Editing an antibody Fv against a Flavobacterium carboxypeptidase-like regulatory domain

The starting design is an antibody Fv modelled against a carboxypeptidase-like regulatory domain-containing protein from Flavobacterium, sitting mainly on its CDR-H2 and CDR-L3 loops. Every structure here is a prediction, and every effect on binding is judged by computation rather than measured. Numbering runs sequentially along each chain, not by an antibody convention.

Target sequence, possibly a single domain of the protein: MKNFLIALFLGLSAIVYSQNNLKGNVSNINKEKIKGVLVAIPELHKETTTDEFGNFKFDKLASGSFSIIFSHPNYDGYTSIVVLNKKENSYDVVLLEEHTKK

Starting design: VH: EVQLVESGGGLVKPGGSLKLSCTASGFTIYEYSMSWVRQTPEKRLEWVAFIFKKLDINYYPDTVKGRFTISRDNAENTLYLQMSSLKSEDTAIYYCARDEDSALEYWGLGTTLTVSS VL: DIQMTQSPSSLSASLGGRVTITCKASQDIFDDLAWYQHKPGKGPRLLIHYASTLAPGIPSRFSGSGSGRDYSFSISNLEPEDVATYYCLQSFNGYSFGAGTKLELK

The two are predicted to dock like this:
């Protein structure tokens, strides 16, 4: 009885203090991976860049709903909302070449 | 050598406007995120504006949102803070700072804004 | 959002001595904490980031420690040039500074 209650309390405490990781992949409409995409979360003052496989990651993020912005010179900017509410989060994006706006 | 030099401070009446400048040397301002931070007369430090490297994306605390605008001129290697609807609580020494990984690595000497009637 | 409670507000110490300043966050900030030195007429100087990592060119008599909500900053072998005001900054969610600690020599 007491050991079960202690384990429950410790589990709930771990959930309250967990850090959020966010990873994802950026590609174009032809499914080609895009290197060098700046990925920014303004509210947290965080940014990263996609690698040669189009992958990005953030470690140690606060929980919440945040803006996420993707920018690359050859593509239209893309902005969305990411909800960070668990230890591992994923967000994949397809960017449009700048001329596809027309 | 990295240097940041603020200018454009002065005395302004409540409701007025003022634009601060921060000229960078020793690095290209476009390549770094930048912040404005102010020190109040009570010696408190308050962050007031942020602009991302390589983006025209910025962020502000609620206390100045809608009144302050951060921007930069990459050709002049200069950061700006446009302030409007100024209040007496905006009285402070304003610093620009280079922001890398949420560490404010280099700061200028500051420029003073006084808002009084 | 995240409040930083810095203690003490001022302190006085002897040359060659050791002082410790604390910052307590209103929530866990996961070591996203920096310490700054500020002297009148100059801009603040980064001393420590990530709670315990010395910034380039900062002497090892400056140190930082802590985790979770509770962080400490210490200066050993106090020198006259250490007279300043010291601030913590959390950067886990937005930016919040501590109120500052004014250090004086006896």
């Amino acid at each position: 009885m007491k050991n079960f209650l202690i384990a429950l309390f410790l589990g709930l405490s771990a959930i309250v203090y967990s850090q959020n990781n966010l990873k994802g992949n950026v590609s174009n409409i032809n499914k080609e991976k895009i290197k060098g995409v700046l990925v920014a979360i303004p509210e947290l003052h965080k940014e990263t860049t996609t690698d040669e496989f189009g992958n990005f990651k953030f470690d140690k993020l606060a929980s919440g709903s945040f803006s996420i912005i993707f920018s690359h010179p050859n593509y239209d900017g893309y902005t969305s909302i990411v909800v960070l509410n668990k230890k591992e989060n994923s967000y994949d994006v397809v960017l449009l070449e700048e001329h596809t706006k027309k | 050598e990295v240097q940041l030099v603020e200018s454009g401070g002065g005395l302004v009446k409540p409701g007025g406007s003022l634009k601060l400048s921060c000229t960078a040397s020793g690095f290209t301002i476009y390549e770094y995120s930048m912040s404005w931070v102010r020190q109040t007369p009570e010696k408190r430090l308050e962050w007031v504006a942020f602009i991302f490297k390589k983006l025209d994306i910025n962020y502000y605390p609620d206390t100045v949102k809608g009144r302050f605008t951060i921007s930069r001129d990459n050709a002049e290697n200069t950061l700006y803070l446009q302030m409007s609807s100024l209040k007496s609580e905006d009285t402070a020494i304003y610093y620009c700072a280079r922001d890398e990984d949420s560490a404010l690595e280099y700061w200028g000497l500051g420029t003073t804004l006084t808002v009084s009637s | 959002d995240i409040q930083m409670t810095q203690s003490p507000s001022s302190l006085s110490a002897s040359l060659g001595g050791r002082v410790t300043i604390t910052c307590k966050a209103s929530q866990d900030i996961f070591d996203d904490l920096a310490w700054y030195q500020h002297k009148p007429g100059k801009g603040p100087r980064l001393l420590i980031h990530y709670a315990s990592t010395l910034a380039p060119g900062i002497p090892s008599r400056f140190s930082g420690s802590g985790s979770g909500r509770d962080y400490s900053f210490s200066i050993s072998n106090l020198e006259p040039e250490d007279v300043a005001t010291y601030y913590c900054l959390q950067s886990f969610n937005g930016y919040s500074f501590g109120a500052g600690t004014k250090l004086e020599l006896k």

VH Trp47, VH Phe50, VH Phe52 and VL Tyr95 gather around target His45, at the start of a strand. CDR-H2 also covers target Leu38, Ala40, Ile69 and the helical Pro42 and Glu43, while VH Lys53 forms a salt bridge with target Glu47. VL Phe30, Phe92 and Asn93 reach target Leu44 and the loops bearing Ser18, Gln19, Leu61 and Ala62. This is the initial working design, and each trial is compared with the best design up to that point.

The first trial combines VH Y59G with VL F30W and F92R, and shows far poorer predicted binding. No reliable pose emerges. Glycine removes the ring that lay on target Pro42 and Glu43, and arginine brings charge to the nonpolar target Leu61 and Ala62. Either could be costly, as could the bulkier tryptophan.

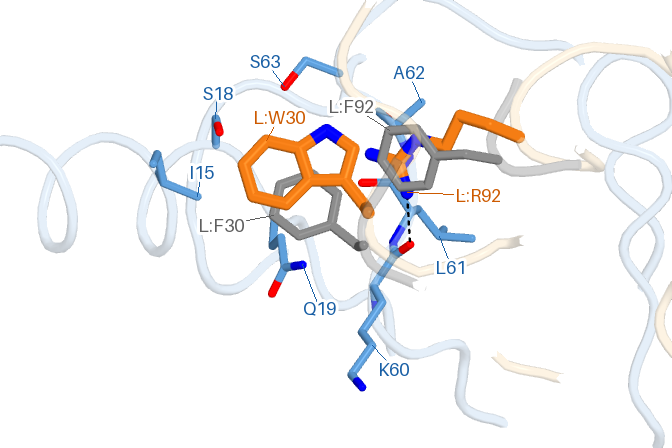
VL F92R and F30W near target Ser18, Gln19, Leu61 and Ala62, with old side chains gray, new ones orange and target residues blue. These views use one predicted model apiece and draw its polar contacts as dashes; the description keeps to bonds found in a majority of the models.

According to the prediction, the VL N93I variant binds no differently from the working design and is set aside. Asparagine in this CDR-L3 position rests on target Leu44 and Ala62, whereas isoleucine keeps only Ala62. Added hydrophobicity brings no evident benefit.

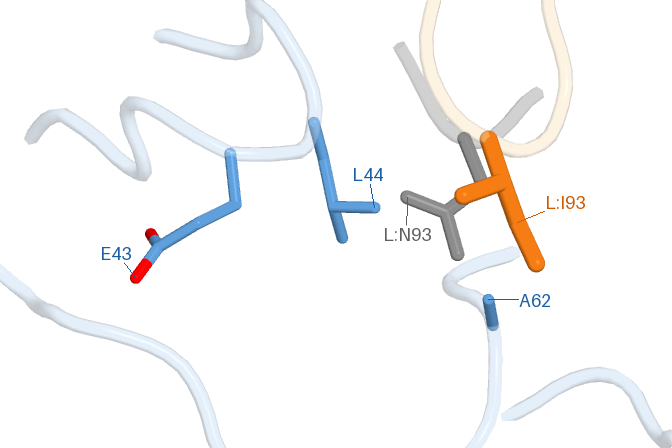
VL N93I beside target Leu44 and Ala62.

With VH F52M, I57Y and S102G, the Fv is expected to keep about the same affinity, and the edits are not retained. Methionine preserves the phenylalanine's contacts with target Ala40, Pro42 and Glu47 but leaves His45. Tyrosine adds a hydrogen bond to target Ser67, and glycine replaces a serine that only skimmed the surface. Gains and losses may cancel.

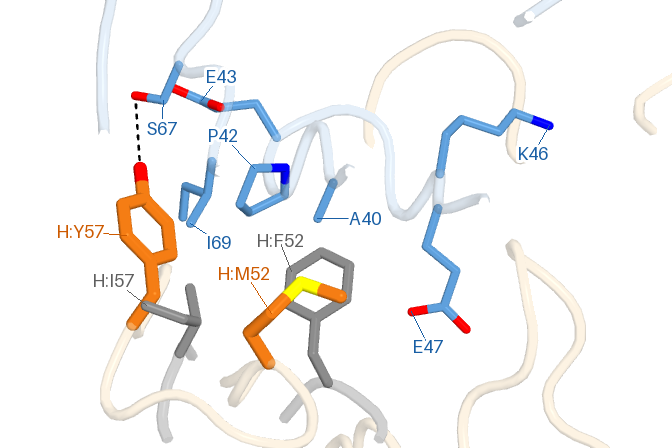
VH F52M and I57Y with target Ala40, Pro42, Glu47, Ser67 and Ile69.

The variant bearing VH K54L with VL F30R and Y95N shows much weaker predicted binding and cannot be placed with confidence. VH Lys54 only grazed target Leu38, but VL Phe30 lay on target Ser18 and Gln19, and VL Tyr95 both packed against and hydrogen-bonded to target His45. Removing these rings together may be too much.

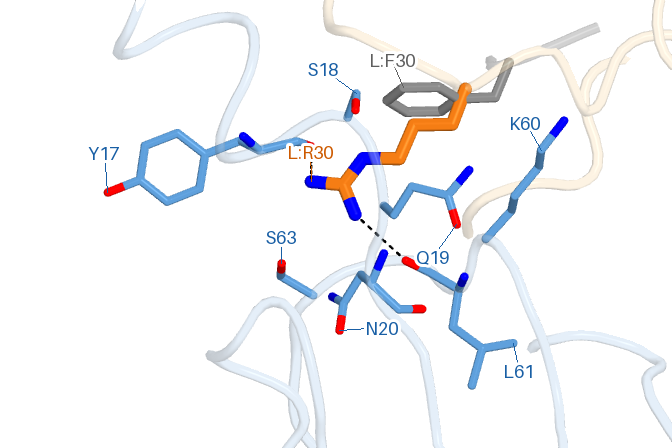
VL F30R near target Ser18, Gln19 and Lys60.

VH F52W alone is predicted to bind far worse than the working design, again without a dependable pose. The phenylalanine fits among target Ala40, Pro42, His45 and Glu47. Since methionine was tolerated in combination, the larger, rigid indole probably overfills this space.

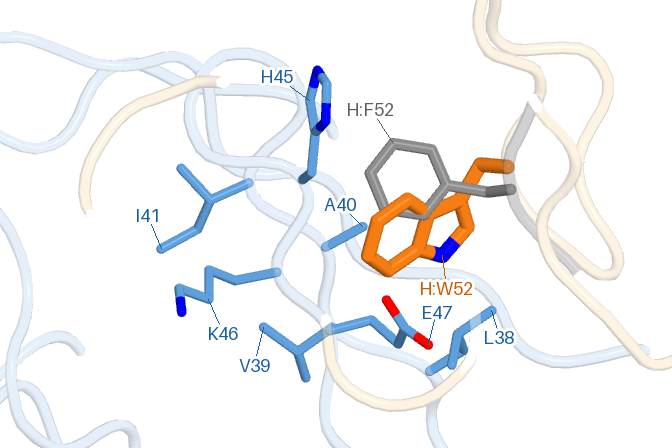
VH F52W, laid onto the earlier design's pose, with target Ala40, His45 and Glu47.

The VL Y95H variant is expected to lose affinity, and its placement is uncertain. Histidine remains aromatic and can form hydrogen bonds, but it is shorter than tyrosine and may be unable to reproduce the contact with target His45 in these surroundings.

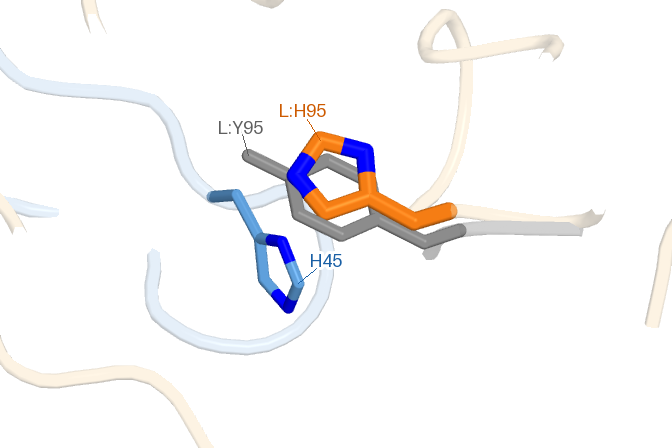
VL Y95H next to target His45.

Combining VH K53Y and Y59F with VL Y95G gives far poorer predicted binding and no trustworthy pose. VH Tyr53 cannot form the lysine's salt bridge to target Glu47, and VL Gly95 has no side chain to offer target His45. VH Y59F, removing only a hydroxyl, looks milder, although the effects cannot be separated.

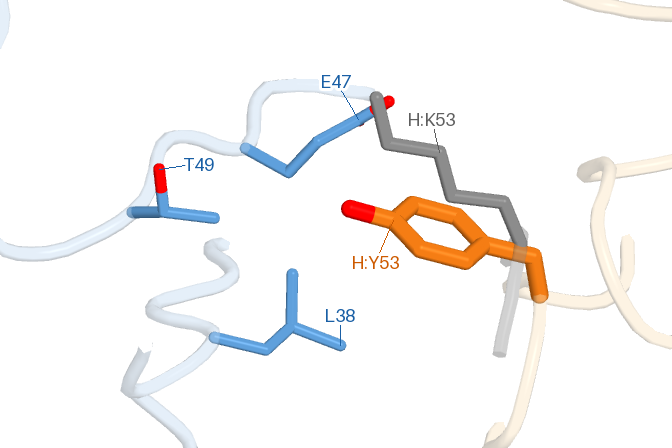
VH K53Y near target Leu38 and Glu47.

By the prediction, VH S102P with VL S91G and Y95G binds much worse than the working design, with no settled pose. Both serines, in CDR-H3 and CDR-L3, only brushed target Lys46 or its neighbours. The lost partner for target His45 is again a suspect, though proline and glycine could also reshape these loops.

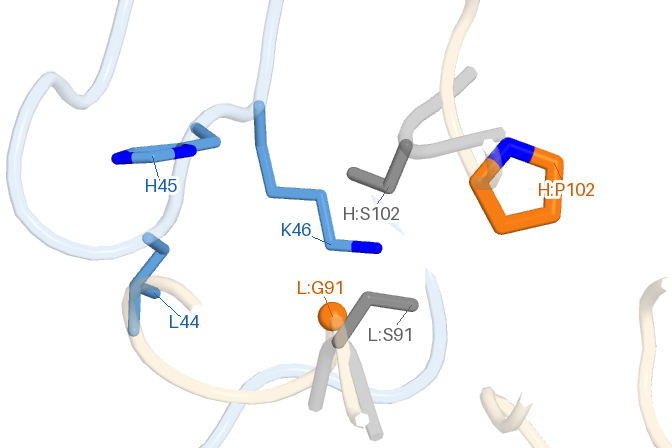
VH S102P and VL S91G near target Leu44, His45 and Lys46.

The variant with VH F52Q and VL F30P and D32E is expected to gain affinity and becomes the working design. Glutamine keeps only target Ala40 from the phenylalanine's contacts, while VH Phe50 picks up target Pro42. Proline rests on target Gln19 and Lys60. Glutamate, a methylene longer than aspartate, turns a marginal approach to target Lys46 into a salt bridge. Hydrogen bonds also appear from VH Asp99 to target His45 and from VH Tyr59 to target Ser67. Better polar pairing plausibly helps, but the credit belongs to the set.

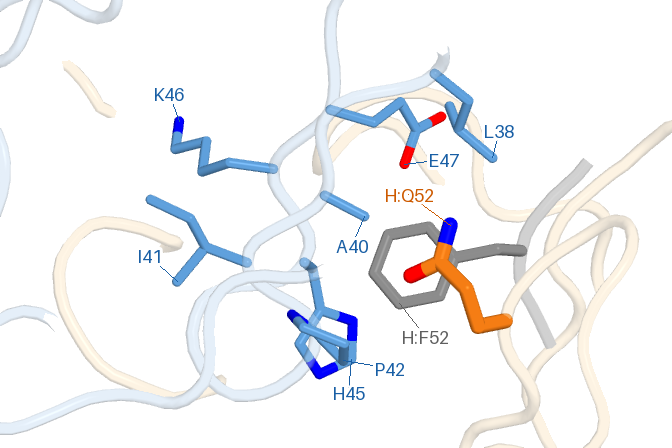
VH F52Q among target Ala40, Pro42, His45 and Glu47.

VL S91G, now by itself, shows better predicted binding and is carried forward. Serine made only glancing contact with target Leu44 and Lys46, and glycine merely skims Leu44. VH Lys54 settles onto target Leu38, while VL Tyr95 loses its hydrogen bond to target His45. These contacts do not clearly explain the gain; glycine may let CDR-L3 sit more comfortably.

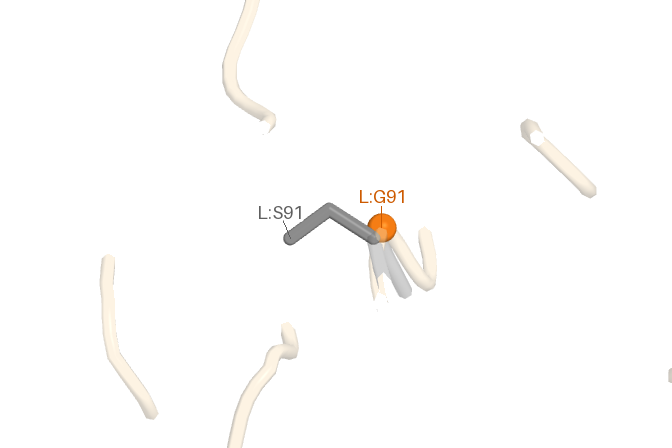
VL S91G, with no target residue close enough to be drawn.

According to the prediction, VH K54R, I57V and N58S together improve on the working design, so they are kept. Valine holds the same target Pro42 and Ile69 as isoleucine, arginine touches target Leu38 less than lysine did, and VH position 58 has no lasting contact before or after. The interface offers no obvious reason for the improvement.

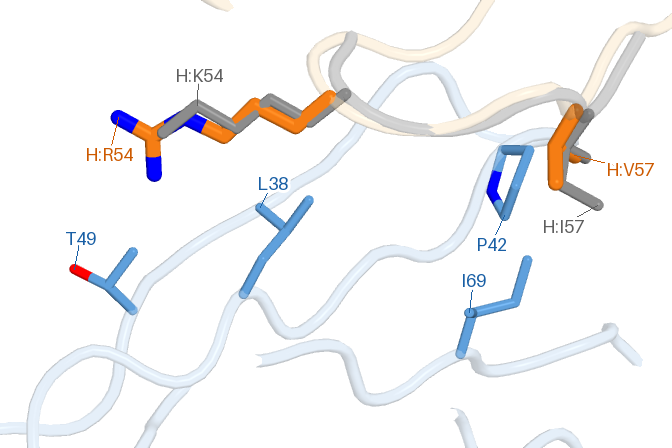
VH I57V and K54R with target Leu38, Pro42 and Ile69.

VH T28N and L104M with VL Y95N are expected to lower affinity. Neither VH position engages the target steadily in either form. The asparagine in VL trades tyrosine's packing on target His45 for a hydrogen bond, and VH Ser102 loses a hydrogen bond to target Lys46. The cost could lie here or in indirect effects of the VH edits.

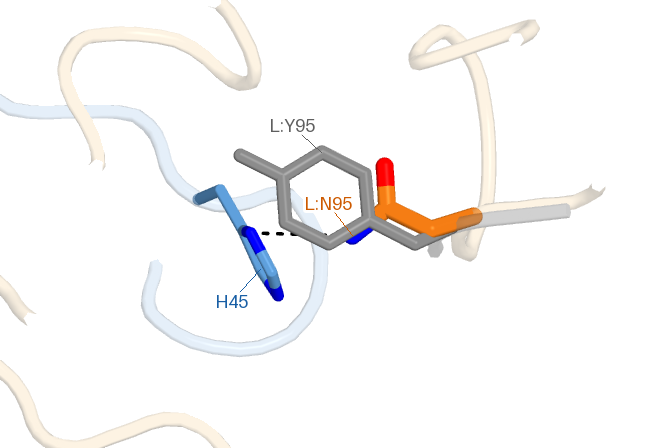
VL Y95N beside target His45.

The VL D31E variant shows essentially unchanged predicted binding and is not adopted. Aspartate had no stable partner, while the longer glutamate reaches target Lys60 to form a salt bridge. An exposed ion pair may do little more than repay the cost of displacing water.

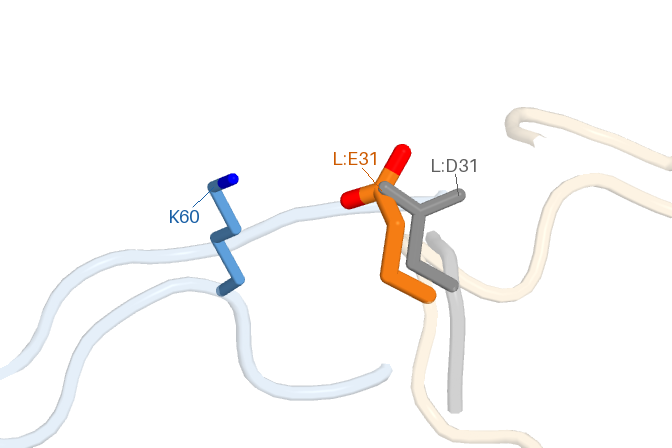
VL D31E with target Lys60.

The prediction places VH S35W with VL N93V and Y95S far below the working design. Tryptophan packs on target His45, which the serine hardly reached, but VL Ser95 nearly loses that residue and VH Asp99 no longer bonds to it. Valine gives up target Leu44 and most of its contact with Ala62, and VH Phe50 leaves target Pro42. The new ring apparently cannot replace these interactions.

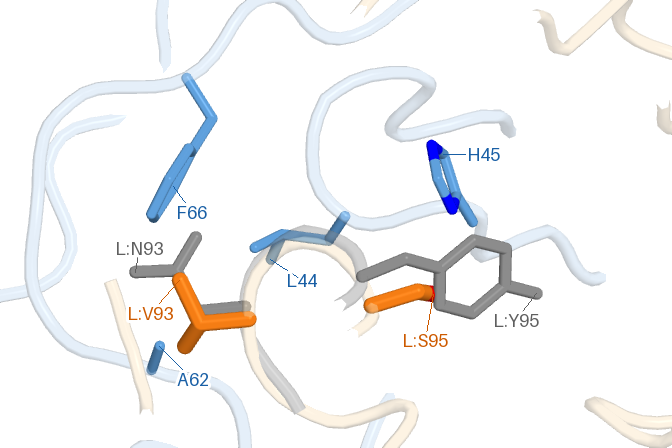
VL N93V and Y95S near target Leu44, His45 and Ala62.

The variant carrying VH F50M and R54H with VL N93H is expected to lose much of its affinity. Methionine keeps target Pro42 but not His45, and VH His54 remains peripheral to target Leu38. VL His93 exchanges target Ala62 for Phe66. Although the VL Gly94 backbone gains hydrogen bonds to target Glu43 and His45, VH Trp47, Gln52 and Leu55 lose their packing on target His45, Ala40 and Leu38, respectively. This loosening of VH probably outweighs the new bonds.

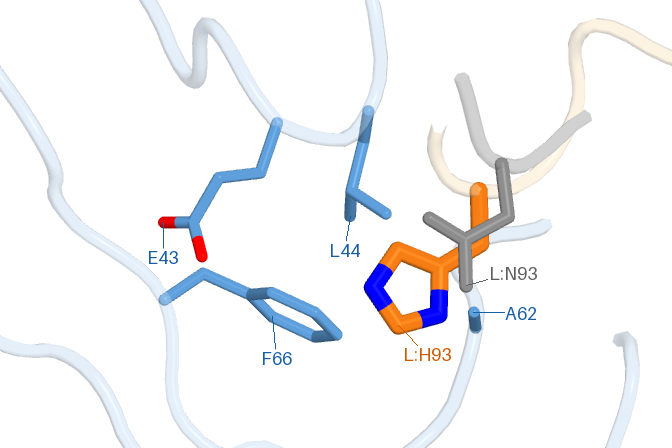
VL N93H among target Leu44, Ala62 and Phe66.

VH Y59N and D99H with VL Y95N show better predicted binding and enter the working design. VH position 59 gives up packing on target Glu43 and VL position 95 on target His45, and both asparagines hydrogen-bond to His45, from which VH His99 largely withdraws. VL Asp28 gains a hydrogen bond to target Ser18, and the VL Gly91 backbone one to target Lys46, while the VH Lys53 salt bridge and VH Ser102 hydrogen bond disappear. Since VL Y95N earlier accompanied losses, its value seems to depend on its neighbours, perhaps on having compact amides on both chains.

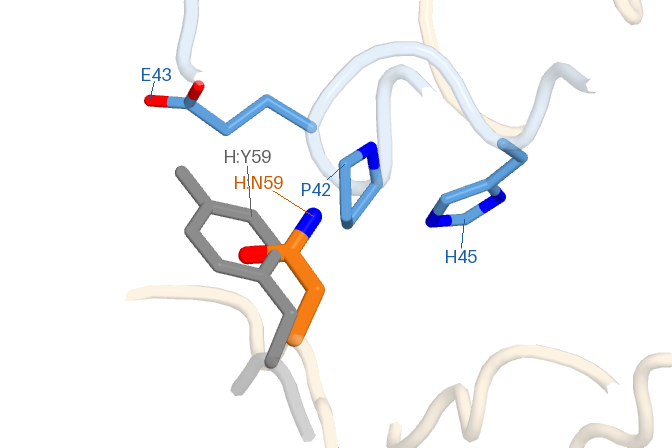
VH Y59N with target Pro42, Glu43 and His45.

According to the prediction, VH S33T and L55A with VL N93V bind far worse than the working design. Threonine loses the serine's faint contact with target Glu47, alanine keeps target Ile69 but not Leu38, and valine keeps target Leu44 but not Ala62. The pose shifts, drawing VH Trp47 and Phe50 off target His45 and moving VH Gln52 from target Ala40 to Ile69. A restored VH Lys53 salt bridge and new VH Ser102 packing on target His45 evidently do not compensate.

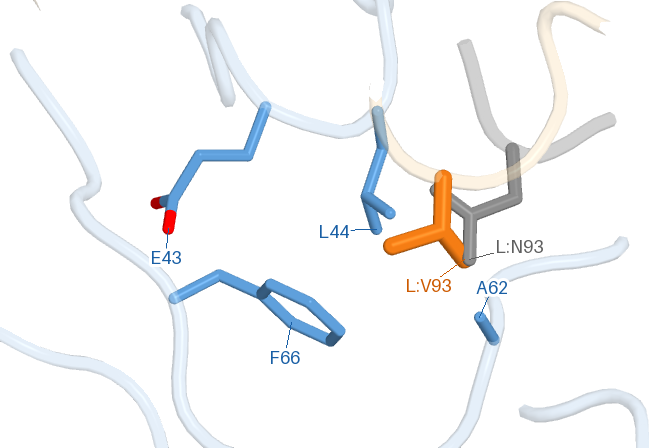
VL N93V near target Leu44 and Ala62.

The best design overall is therefore the one reached with VH Y59N and D99H and VL Y95N. It also carries VH F52Q, K54R, I57V and N58S and VL F30P, D32E and S91G. It has a confidently modelled interface and is predicted to bind far better than the starting design.

Final design: VH: EVQLVESGGGLVKPGGSLKLSCTASGFTIYEYSMSWVRQTPEKRLEWVAFIQKRLDVSNYPDTVKGRFTISRDNAENTLYLQMSSLKSEDTAIYYCARHEDSALEYWGLGTTLTVSS VL: DIQMTQSPSSLSASLGGRVTITCKASQDIPDELAWYQHKPGKGPRLLIHYASTLAPGIPSRFSGSGSGRDYSFSISNLEPEDVATYYCLQGFNGNSFGAGTKLELK

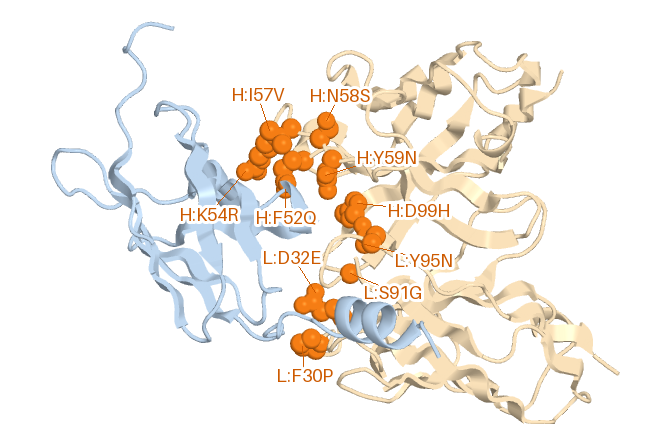
The whole final complex, with the target pale blue, the binder pale orange and side chains that differ from the start as orange spheres.

The predictions favor an interface centred on target His45, with aromatic packing from VH Trp47 and Phe50 and hydrogen bonds from asparagines at VH 59 and VL 95. Beside it, they favor aliphatic side chains at VH 55 and 57 over target Leu38, Pro42 and Ile69, and a slim residue at VH 52, where glutamine ultimately packs on target Ala40 and Pro42 and hydrogen-bonds to Glu47. On the VL side, the favored design has Glu32 paired with target Lys46, glycine at 91, and Pro30, Phe92 and Asn93 covering target Gln19, Leu44 and the loop from Lys60 to Ala62. Of the retained edits, only VL S91G is shown to help by itself.

The predictions argue against tryptophan at VH 52 and histidine at VL 95 and, less directly, against glycine or serine at VL 95, shortening VH Leu55, or loosening the aromatic packing on target His45. An extra salt bridge to target Lys60 or a more hydrophobic residue at VL 93 offers no predicted gain.